The target was an acetyltransferase from Bacilli, and the sequence used may be just one domain of that protein.

Target sequence: MDYVINNLLPSHEALQELYLSVGWHIYVARNKNMQLLLKNAYTYVTAWHDEQLIGLCRVISDGLTIAYIQDILIRPEFQNKGLGSHLIKDISQQLEGMRQIVLITDATSETIAFYKANQLKVLDE

Starting antibody Fv: VH: QVQLQQSGAELVRPGTSVKVSCKASGYTFTRFNMEWIKQRPGQGLEWIGVIDPSDGETNYNEKFRVKATLTADKSSSTAYMQLSSLTSDDSAVYFCAREGFDYWGQGTLVTVSA VL: DIVMTQAAPSVPVTPGESVSISCRSSKSLPIGPNIVSVFWFLQRPGQSPQVLIYRASKRASGVPDRFSGSGSGTAFTLRISRVEAEDVGVYYCMQYNHSTGTFGSGTRLEIK

Modelled complex:
């Protein structure tokens, strides 16, 4: 599966398409300018295949101690093919030196299994 | 195959305006931003600005903020750059390029002559 | 803002040999927490520029492996091994960050 990972800013429509493809309708409904999600992020990476935005990872952080991975989105047809791990790896390299890297996600079996496979641990109560 | 076809050469008088077009084909026009670049004869490249054709949002090199106006027409898959208050310094070849710079138009020569 | 400097306006080379073209930024790149976004372009006479390298070191699709990019911080290099006649033209570096770009002044590759 050929894809390219870069930090080019996708168009508003490309971002809408990605967010809608994974069912994140609230982000689309609430944000007239989707590019601001990335412009205001601490950092992000995007993934492209056949001129289509297929994945995104964006981070919120103070730049010093903690980084919060806000979104990891992958179009359904590209899931379970290693792209998520590549996005996390690229982001983790940019976050070298952070004391804590965290995210909050749905506690579904599928979601938990994905993040465990990428060296993240579920925090106990 | 991705193609960016620009409008033909322009010979214009100082103080007037000109509008250069860049018609995209072979991809979904609204999924990629469009960049504009200036090259004076025998000189290097200058980045003018970028437009998101899906919503019309722009960002300009401050040098060109007053000089250039970028627009896009989704129905015709065409990006436009208008140059205003033309002077001899505006004589150049102007390129459009798709975000990522993997595809470029052929360039449009604008000559400002008294 | 950021200035990209290509100190050599031209570089002579013998076909079959290797050459390096240098580009220096006025500020360390990337600006802020980001991946580096430095491009290299070739513009052959009478043609539009074509991208060779993105992200300082990644070859664009269809670009021969004899082109390679390297560098970080303020110093970036394009290396062309086994130079061919078709490589003649002007090479530009460019930094592109947050939808804002700045080109270097260009370096002309000339065959001896």
């Amino acid at each position: 599966m050929d894809y390219v990972i870069n930090n080019l800013l996708p168009s508003h429509e490309a971002l809408q398409e990605l967010y809608l493809s994974v069912g994140w309708h609230i982000y689309v409904a609430r944000n007239k300018n989707m590019q601001l999600l990335l412009k205001n992020a601490y950092t992000y990476v995007t993934a492209w295949h056949d001129e289509q935005l297929i994945g995104l990872c964006r981070v919120i952080s103070d730049g010093l101690t903690i980084a919060y991975i806000q979104d990891i989105l992958i179009r359904p047809e590209f899931q379970n093919k290693g792209l998520g791990s590549h996005l996390i790896k690229d982001i983790s390299q940019q976050l070298e030196g952070m004391r804590q890297i965290v995210l909050i996600t749905d506690a579904t079996s599928e979601t938990i299994a994905f993040y465990k496979a990428n060296q993240l641990k579920v925090l106990d109560e | 195959q991705v193609q960016l076809q620009q409008s033909g050469a322009e010979l214009v008088r100082p103080g007037t305006s000109v509008k250069v077009s860049c018609k995209a084909s072979g991809y979904t026009f609204t999924r990629f931003n469009m960049e504009w670049i200036k090259q004076r004869p025998g000189q290097g490249l200058e980045w003018i600005g970028v437009i998101d054709p899906s919503d019309g949002e722009t960002n300009y090199n401050e040098k060109f903020r007053v000089k250039a106006t970028l627009t896009a027409d989704k129905s015709s898959s065409t990006a436009y750059m208008q140059l205003s208050s033309l002077t001899s310094d505006d004589s150049a070849v102007y390129f459009c390029a798709r975000e990522g710079f993997d595809y470029w138009g052929q360039g449009t020569l604008v000559t400002v002559s008294a | 803002d950021i200035v990209m400097t290509q100190a050599a306006p031209s570089v002579p080379v013998t076909p079959g040999e290797s050459v390096s073209i240098s580009c220096r930024s006025s500020k360390s790149l990337p600006i802020g927490p980001n991946i580096v976004s430095v491009f290299w372009f070739l513009q052959r006479p009478g043609q539009s520029p074509q991208v060779l390298i993105y992200r300082a070191s990644k070859r664009a699709s269809g670009v021969p492996d004899r082109f390679s990019g390297s560098g970080s911080g303020t110093a970036f290099t394009l290396r062309i091994s086994r130079v061919e006649a078709e490589d003649v033209g002007v090479y530009y570096c460019m930094q592109y960050n947050h939808s804002t770009g700045t080109f270097g002044s260009g370096t002309r590759l000339e065959i001896k």

The site centred on the target's N7–S11 loop and the helix after it, which carries H12, E13 and E17. Around them lay the strand residues V4–N6, Y42–V45 and W48, the loop residue E51, and Q35, K39 and D90 on other helices. Antibody residues are marked VH or VL and numbered sequentially along each chain. Every structure and outcome here came from prediction, and no binding was measured in an experiment.

## Design 1: VH R31N

We begin in CDR-H1, with VH R31N. The arginine had formed a salt bridge with target E17 and a backbone hydrogen bond to S11. The design ranked far worse than the start, which remained the running best. It could not be placed reliably on the target, so asparagine may simply have been too short to reach the acidic helix.

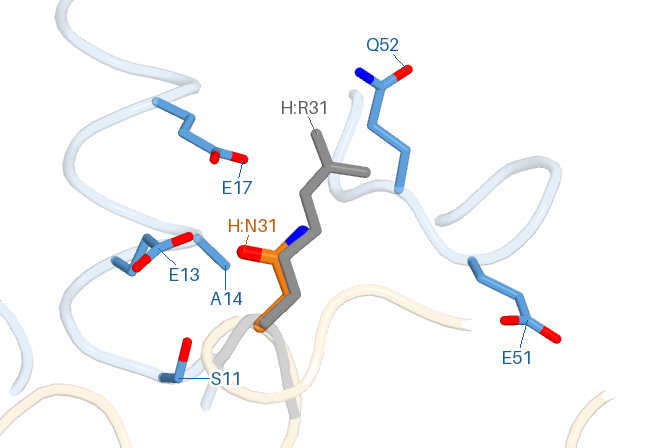
VH R31N laid onto the earlier pose, with the old side chain in gray, the new one in orange, and target residues including S11, E13 and E17 in blue. The close-ups each come from a single predicted structure, whose polar contacts are dashed; only those that persist from model to model count as bonds in the text.

## Design 2: VH R31H

VH R31H replaced the same arginine, with its salt bridge to target E17. This substitution was predicted to strengthen binding, and it became the running best. Histidine hydrogen-bonded to target E13 and E17, lay against E13 and A14, and paired its backbone with that of S11. Elsewhere, VH Y27 reached target E51 and VH N33 bonded to target Q35, while CDR-L1 lost some contacts. A ring that both fits against the helix and bonds to its glutamates apparently outweighed the salt bridge.

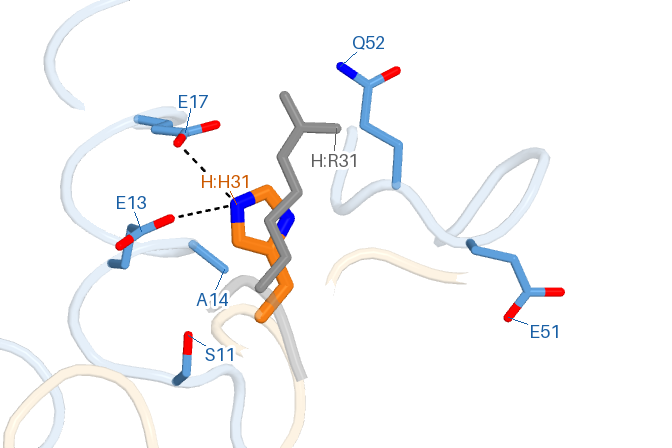
VH R31H beside target S11, E13, A14 and E17.

## Design 3: VH F32Y

One residue along, VH F32Y added a hydroxyl to a ring that rested against target W48 and E51. Predicted binding was much weaker, and the running best stood. No dependable pose emerged, so we can only infer that the hydroxyl lacked room or a suitable partner.

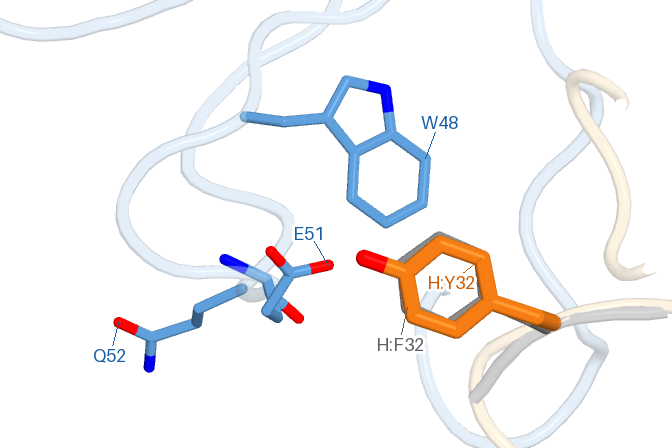
VH F32Y laid onto the earlier pose, near target W48, E51 and Q52.

## Design 4: VH F32L

VH F32L exchanged that ring, the neighbour of target W48 and E51, for a branched aliphatic side chain. The design ranked far below the running best and was dropped. Its placement was again uncertain. Together with the tyrosine result, this suggested that the spot needed phenylalanine's flat, nonpolar shape, and that hydrophobicity alone was not enough.

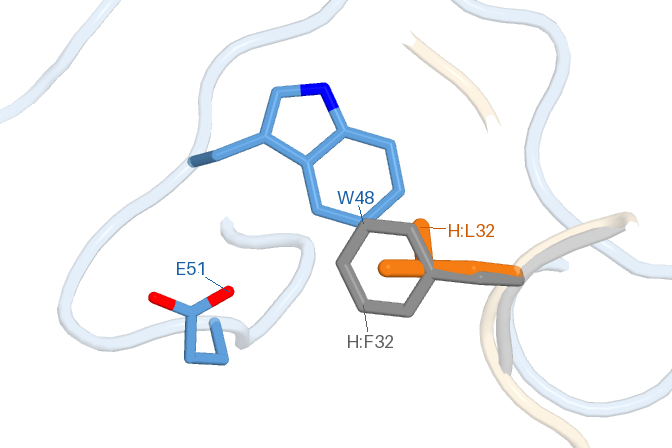
VH F32L laid onto the earlier pose, near target W48 and E51.

## Design 5: VH N33Q

VH N33Q lengthened an amide side chain that had hydrogen-bonded to target Q35 and the backbone of L9. It ranked better and was carried forward alongside VH R31H. Glutamine kept the bond to Q35 and gave up the one to L9, while VL N34 gained hydrogen bonds and close contact with target Y42. The extra length may have let the Fv settle differently while still holding Q35.

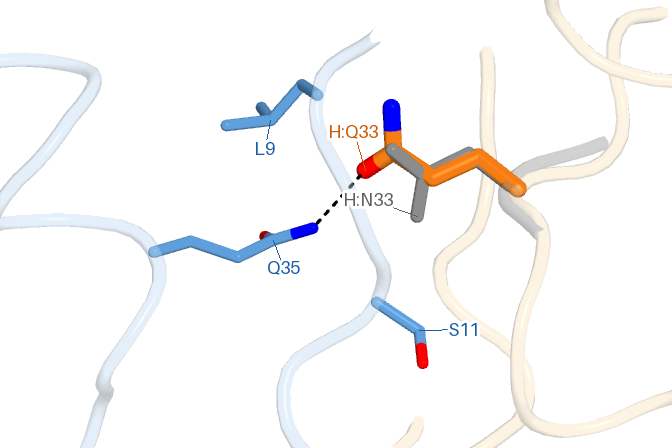
VH N33Q with target L9, S11 and Q35.

## Design 6: VH E99Y

In CDR-H3, VH E99Y replaced a glutamate that lay against target L8 and L9 and hydrogen-bonded to the L9 backbone. The substitution was predicted to weaken binding and was not kept. Yet tyrosine made the same contacts, and VL H98 additionally met target K39. The contacts did not explain the drop, though a bulky ring may have fitted awkwardly beside the loop.

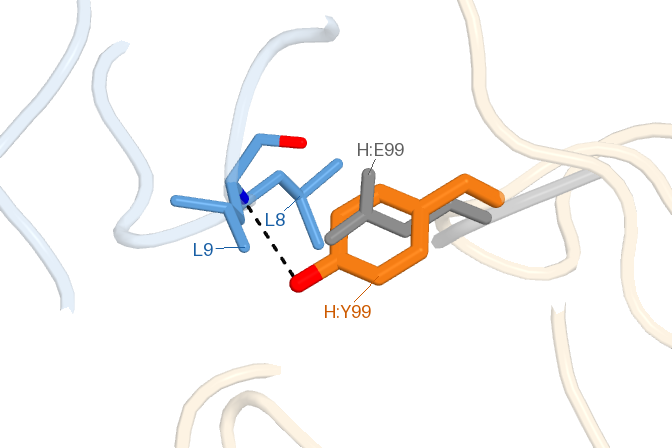
VH E99Y beside target L8 and L9.

## Design 7: VL I35N

VL I35N put a polar side chain into CDR-L1, where isoleucine had touched target N7, T43 and Y44. The ranking hardly moved, leaving the running best in place. The new residue made a backbone hydrogen bond to N7 and stayed against Y44, but VL N34 lost its hydrogen bond and side-chain contact with target Y42. Gains and losses may have cancelled.

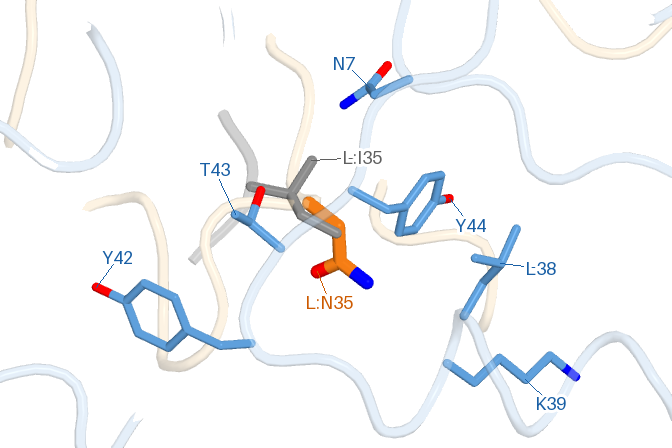
VL I35N among target N7 and Y42–Y44.

## Design 8: VH D55S

VH D55S removed a negative charge from CDR-H2, where the aspartate had only grazed target H12 and N33. Predicted binding strengthened, and this design, which also carried VH R31H and N33Q, became the running best. Serine itself just brushed H12, but neighbouring VH S54 gained a hydrogen bond to the H12 backbone, while VL N34 let go of target Y42. A small, neutral residue plausibly allowed the loop to sit closer to a helix bearing the acidic E13 and E17.

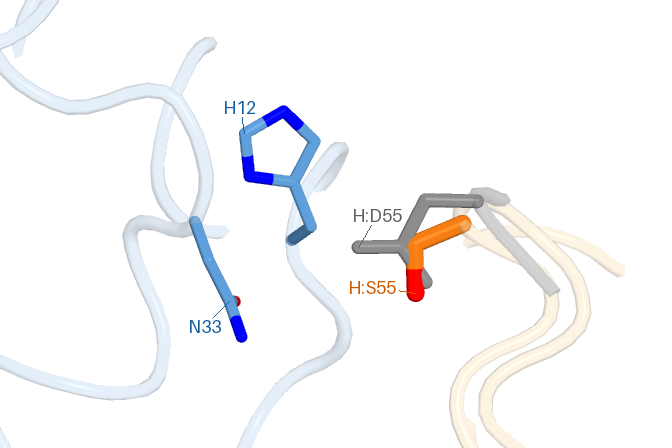
VH D55S near target H12 and N33.

## Design 9: VL I35N

VL I35N was tried again on the new running best, in which the isoleucine leaned on target T43. It ranked about level and was left out. Asparagine again touched target Y44 and bonded through its backbone to N7, while VH Y27 lost target E51 and VL R55 lost its hydrogen bond to N7. In both backgrounds, then, a hydrophobic side chain seemed optional here.

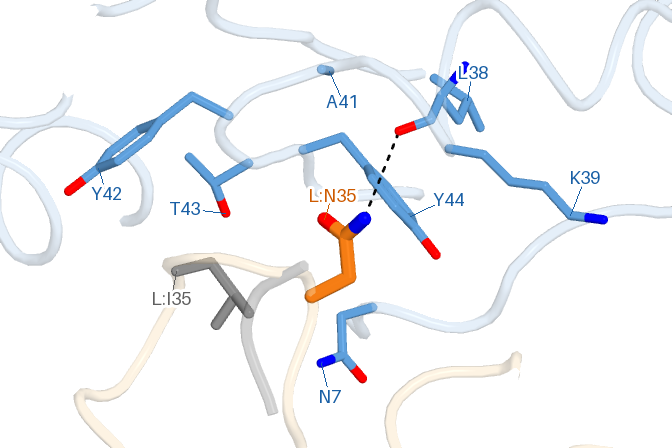
VL I35N with target N7, K39 and Y42–Y44.

## Design 10: VH T58I

VH T58I changed a CDR-H2 threonine that had no lasting contact with the target. Predicted binding was essentially unchanged, as was the running best. Isoleucine found no partner either, probably because the position lay too far from the site.

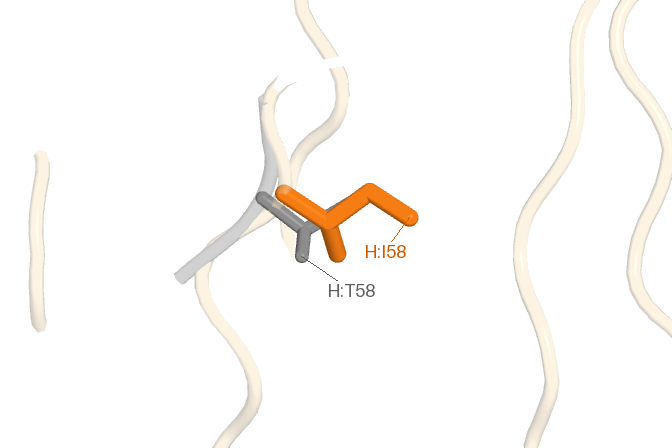
VH T58I, with no target residue close enough to be drawn.

## Design 11: VH E99D

VH E99D shortened the glutamate that contacted target L8 and L9 and bonded to the L9 backbone. This design ranked about the same as the running best and did not replace it. Aspartate lost the hydrogen bond and only skimmed the leucines, which suggested that these contacts contributed less than their appearance implied.

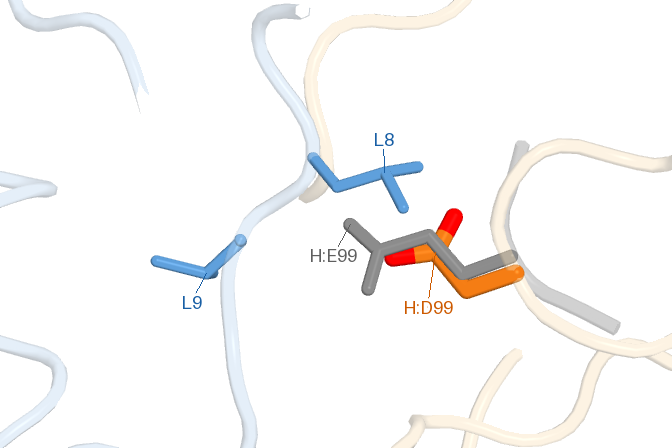
VH E99D beside target L8 and L9.

## Design 12: VL I31Y

VL I31Y introduced an aromatic ring where the isoleucine had made no consistent target contact. It made little difference to the ranking and was not adopted. Even the larger tyrosine failed to engage the target steadily, so it likely had nothing to add.

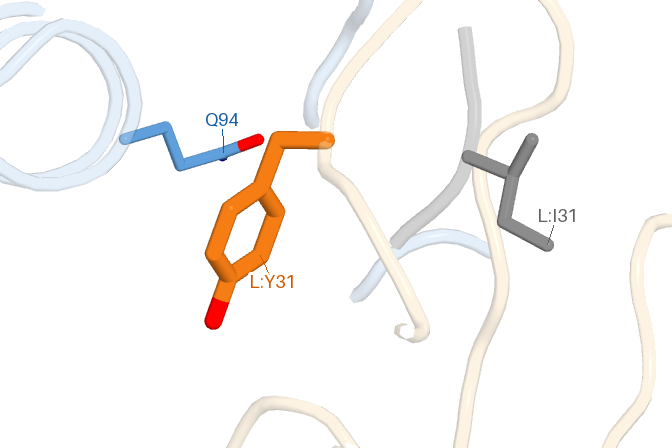
VL I31Y near target Q94, with the old binder laid onto the new pose.

## Design 13: VH E99I

VH E99I put a nonpolar side chain in place of the glutamate that lay along target L8 and L9 and bonded to the L9 backbone. Predicted binding held about steady, and the running best stayed. Isoleucine retained contact with L9 but not the hydrogen bond. Around target N7, VL S37 gained a hydrogen bond as VL R55 and H98 lost theirs, and VL N34 reached the backbone of target Q94. Charge thus seemed dispensable at VH 99, leaving bulk as the likelier problem with tyrosine.

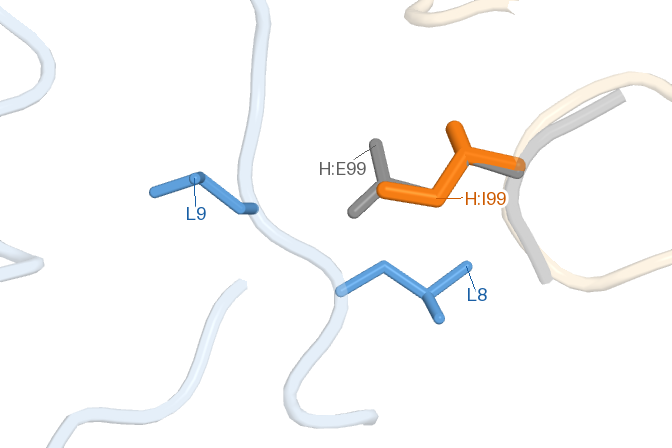
VH E99I beside target L8 and L9.

## Design 14: VH Y103I

VH Y103I replaced a CDR-H3 tyrosine that had only marginal contact with target E51. The design ranked much like the running best and was set aside. Isoleucine made no steady contact, so the ring had probably contributed little.

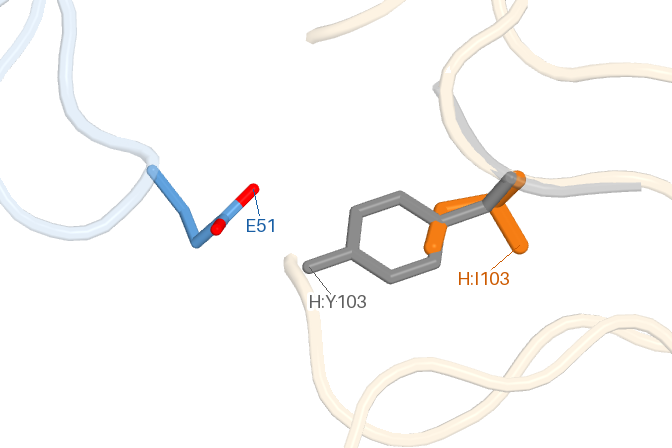
VH Y103I near target E51.

## Design 15: VL I35L

VL I35L moved the branch point of the side chain resting on target T43. There was no clear change in predicted binding, and the substitution was not retained. Leucine lay against target N7 instead, and VL R55 lost its hydrogen bond to that residue. As with asparagine, contacts apparently shifted without a net gain.

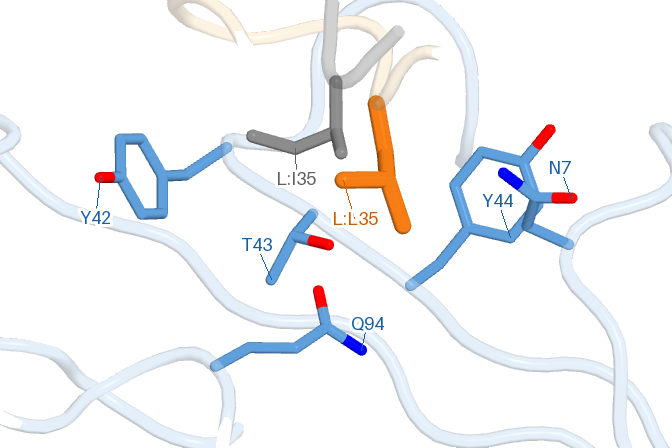
VL I35L among target N7, Y42–Y44 and Q94.

## What the predictions favor

The best design overall was design 8, which combined VH R31H, N33Q and D55S. It ranked far better than the start, and its interface was predicted with confidence.

Final sequence: VH: QVQLQQSGAELVRPGTSVKVSCKASGYTFTHFQMEWIKQRPGQGLEWIGVIDPSSGETNYNEKFRVKATLTADKSSSTAYMQLSSLTSDDSAVYFCAREGFDYWGQGTLVTVSA VL: DIVMTQAAPSVPVTPGESVSISCRSSKSLPIGPNIVSVFWFLQRPGQSPQVLIYRASKRASGVPDRFSGSGSGTAFTLRISRVEAEDVGVYYCMQYNHSTGTFGSGTRLEIK

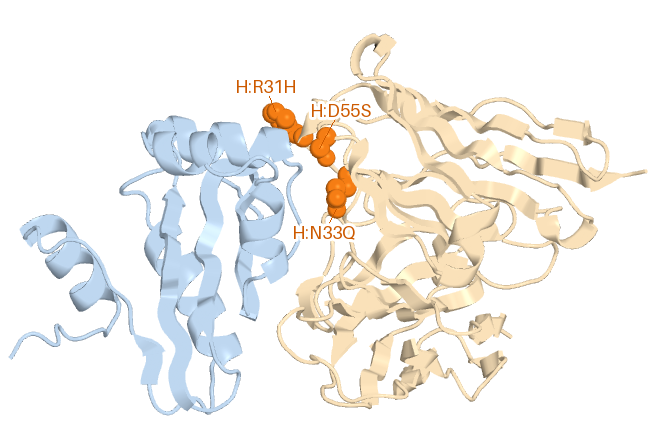
The final complex, with the target in pale blue, the binder in pale orange, and the side chains that differ from the start as orange spheres.

The predictions pointed to CDR-H1 as the most demanding part of the interface. They favored histidine at VH 31, bonding to target E13 and E17, and phenylalanine at VH 32, against target L8, W48 and E51. They also favored glutamine at VH 33, reaching target Q35, and the small, neutral serine at VH 55 near target H12.

Other contacts in the final model were never tested by substitution. VH T30, D52 and S54 hydrogen-bonded along target S11–E13, and VH R98 and VL R55 formed salt bridges with target E51 and D90, respectively. VL H98 engaged target N7–L9 and Y44. These are reasonable residues to keep, though their individual worth is unknown.

VH 99 accepted glutamate, aspartate or isoleucine, and VL 35 accepted isoleucine, leucine or asparagine. The changes tried at VH 58, VH 103 and VL 31 brought nothing. The predictions argued most strongly against asparagine at VH 31 and tyrosine or leucine at VH 32, and also against tyrosine at VH 99 and keeping the aspartate at VH 55.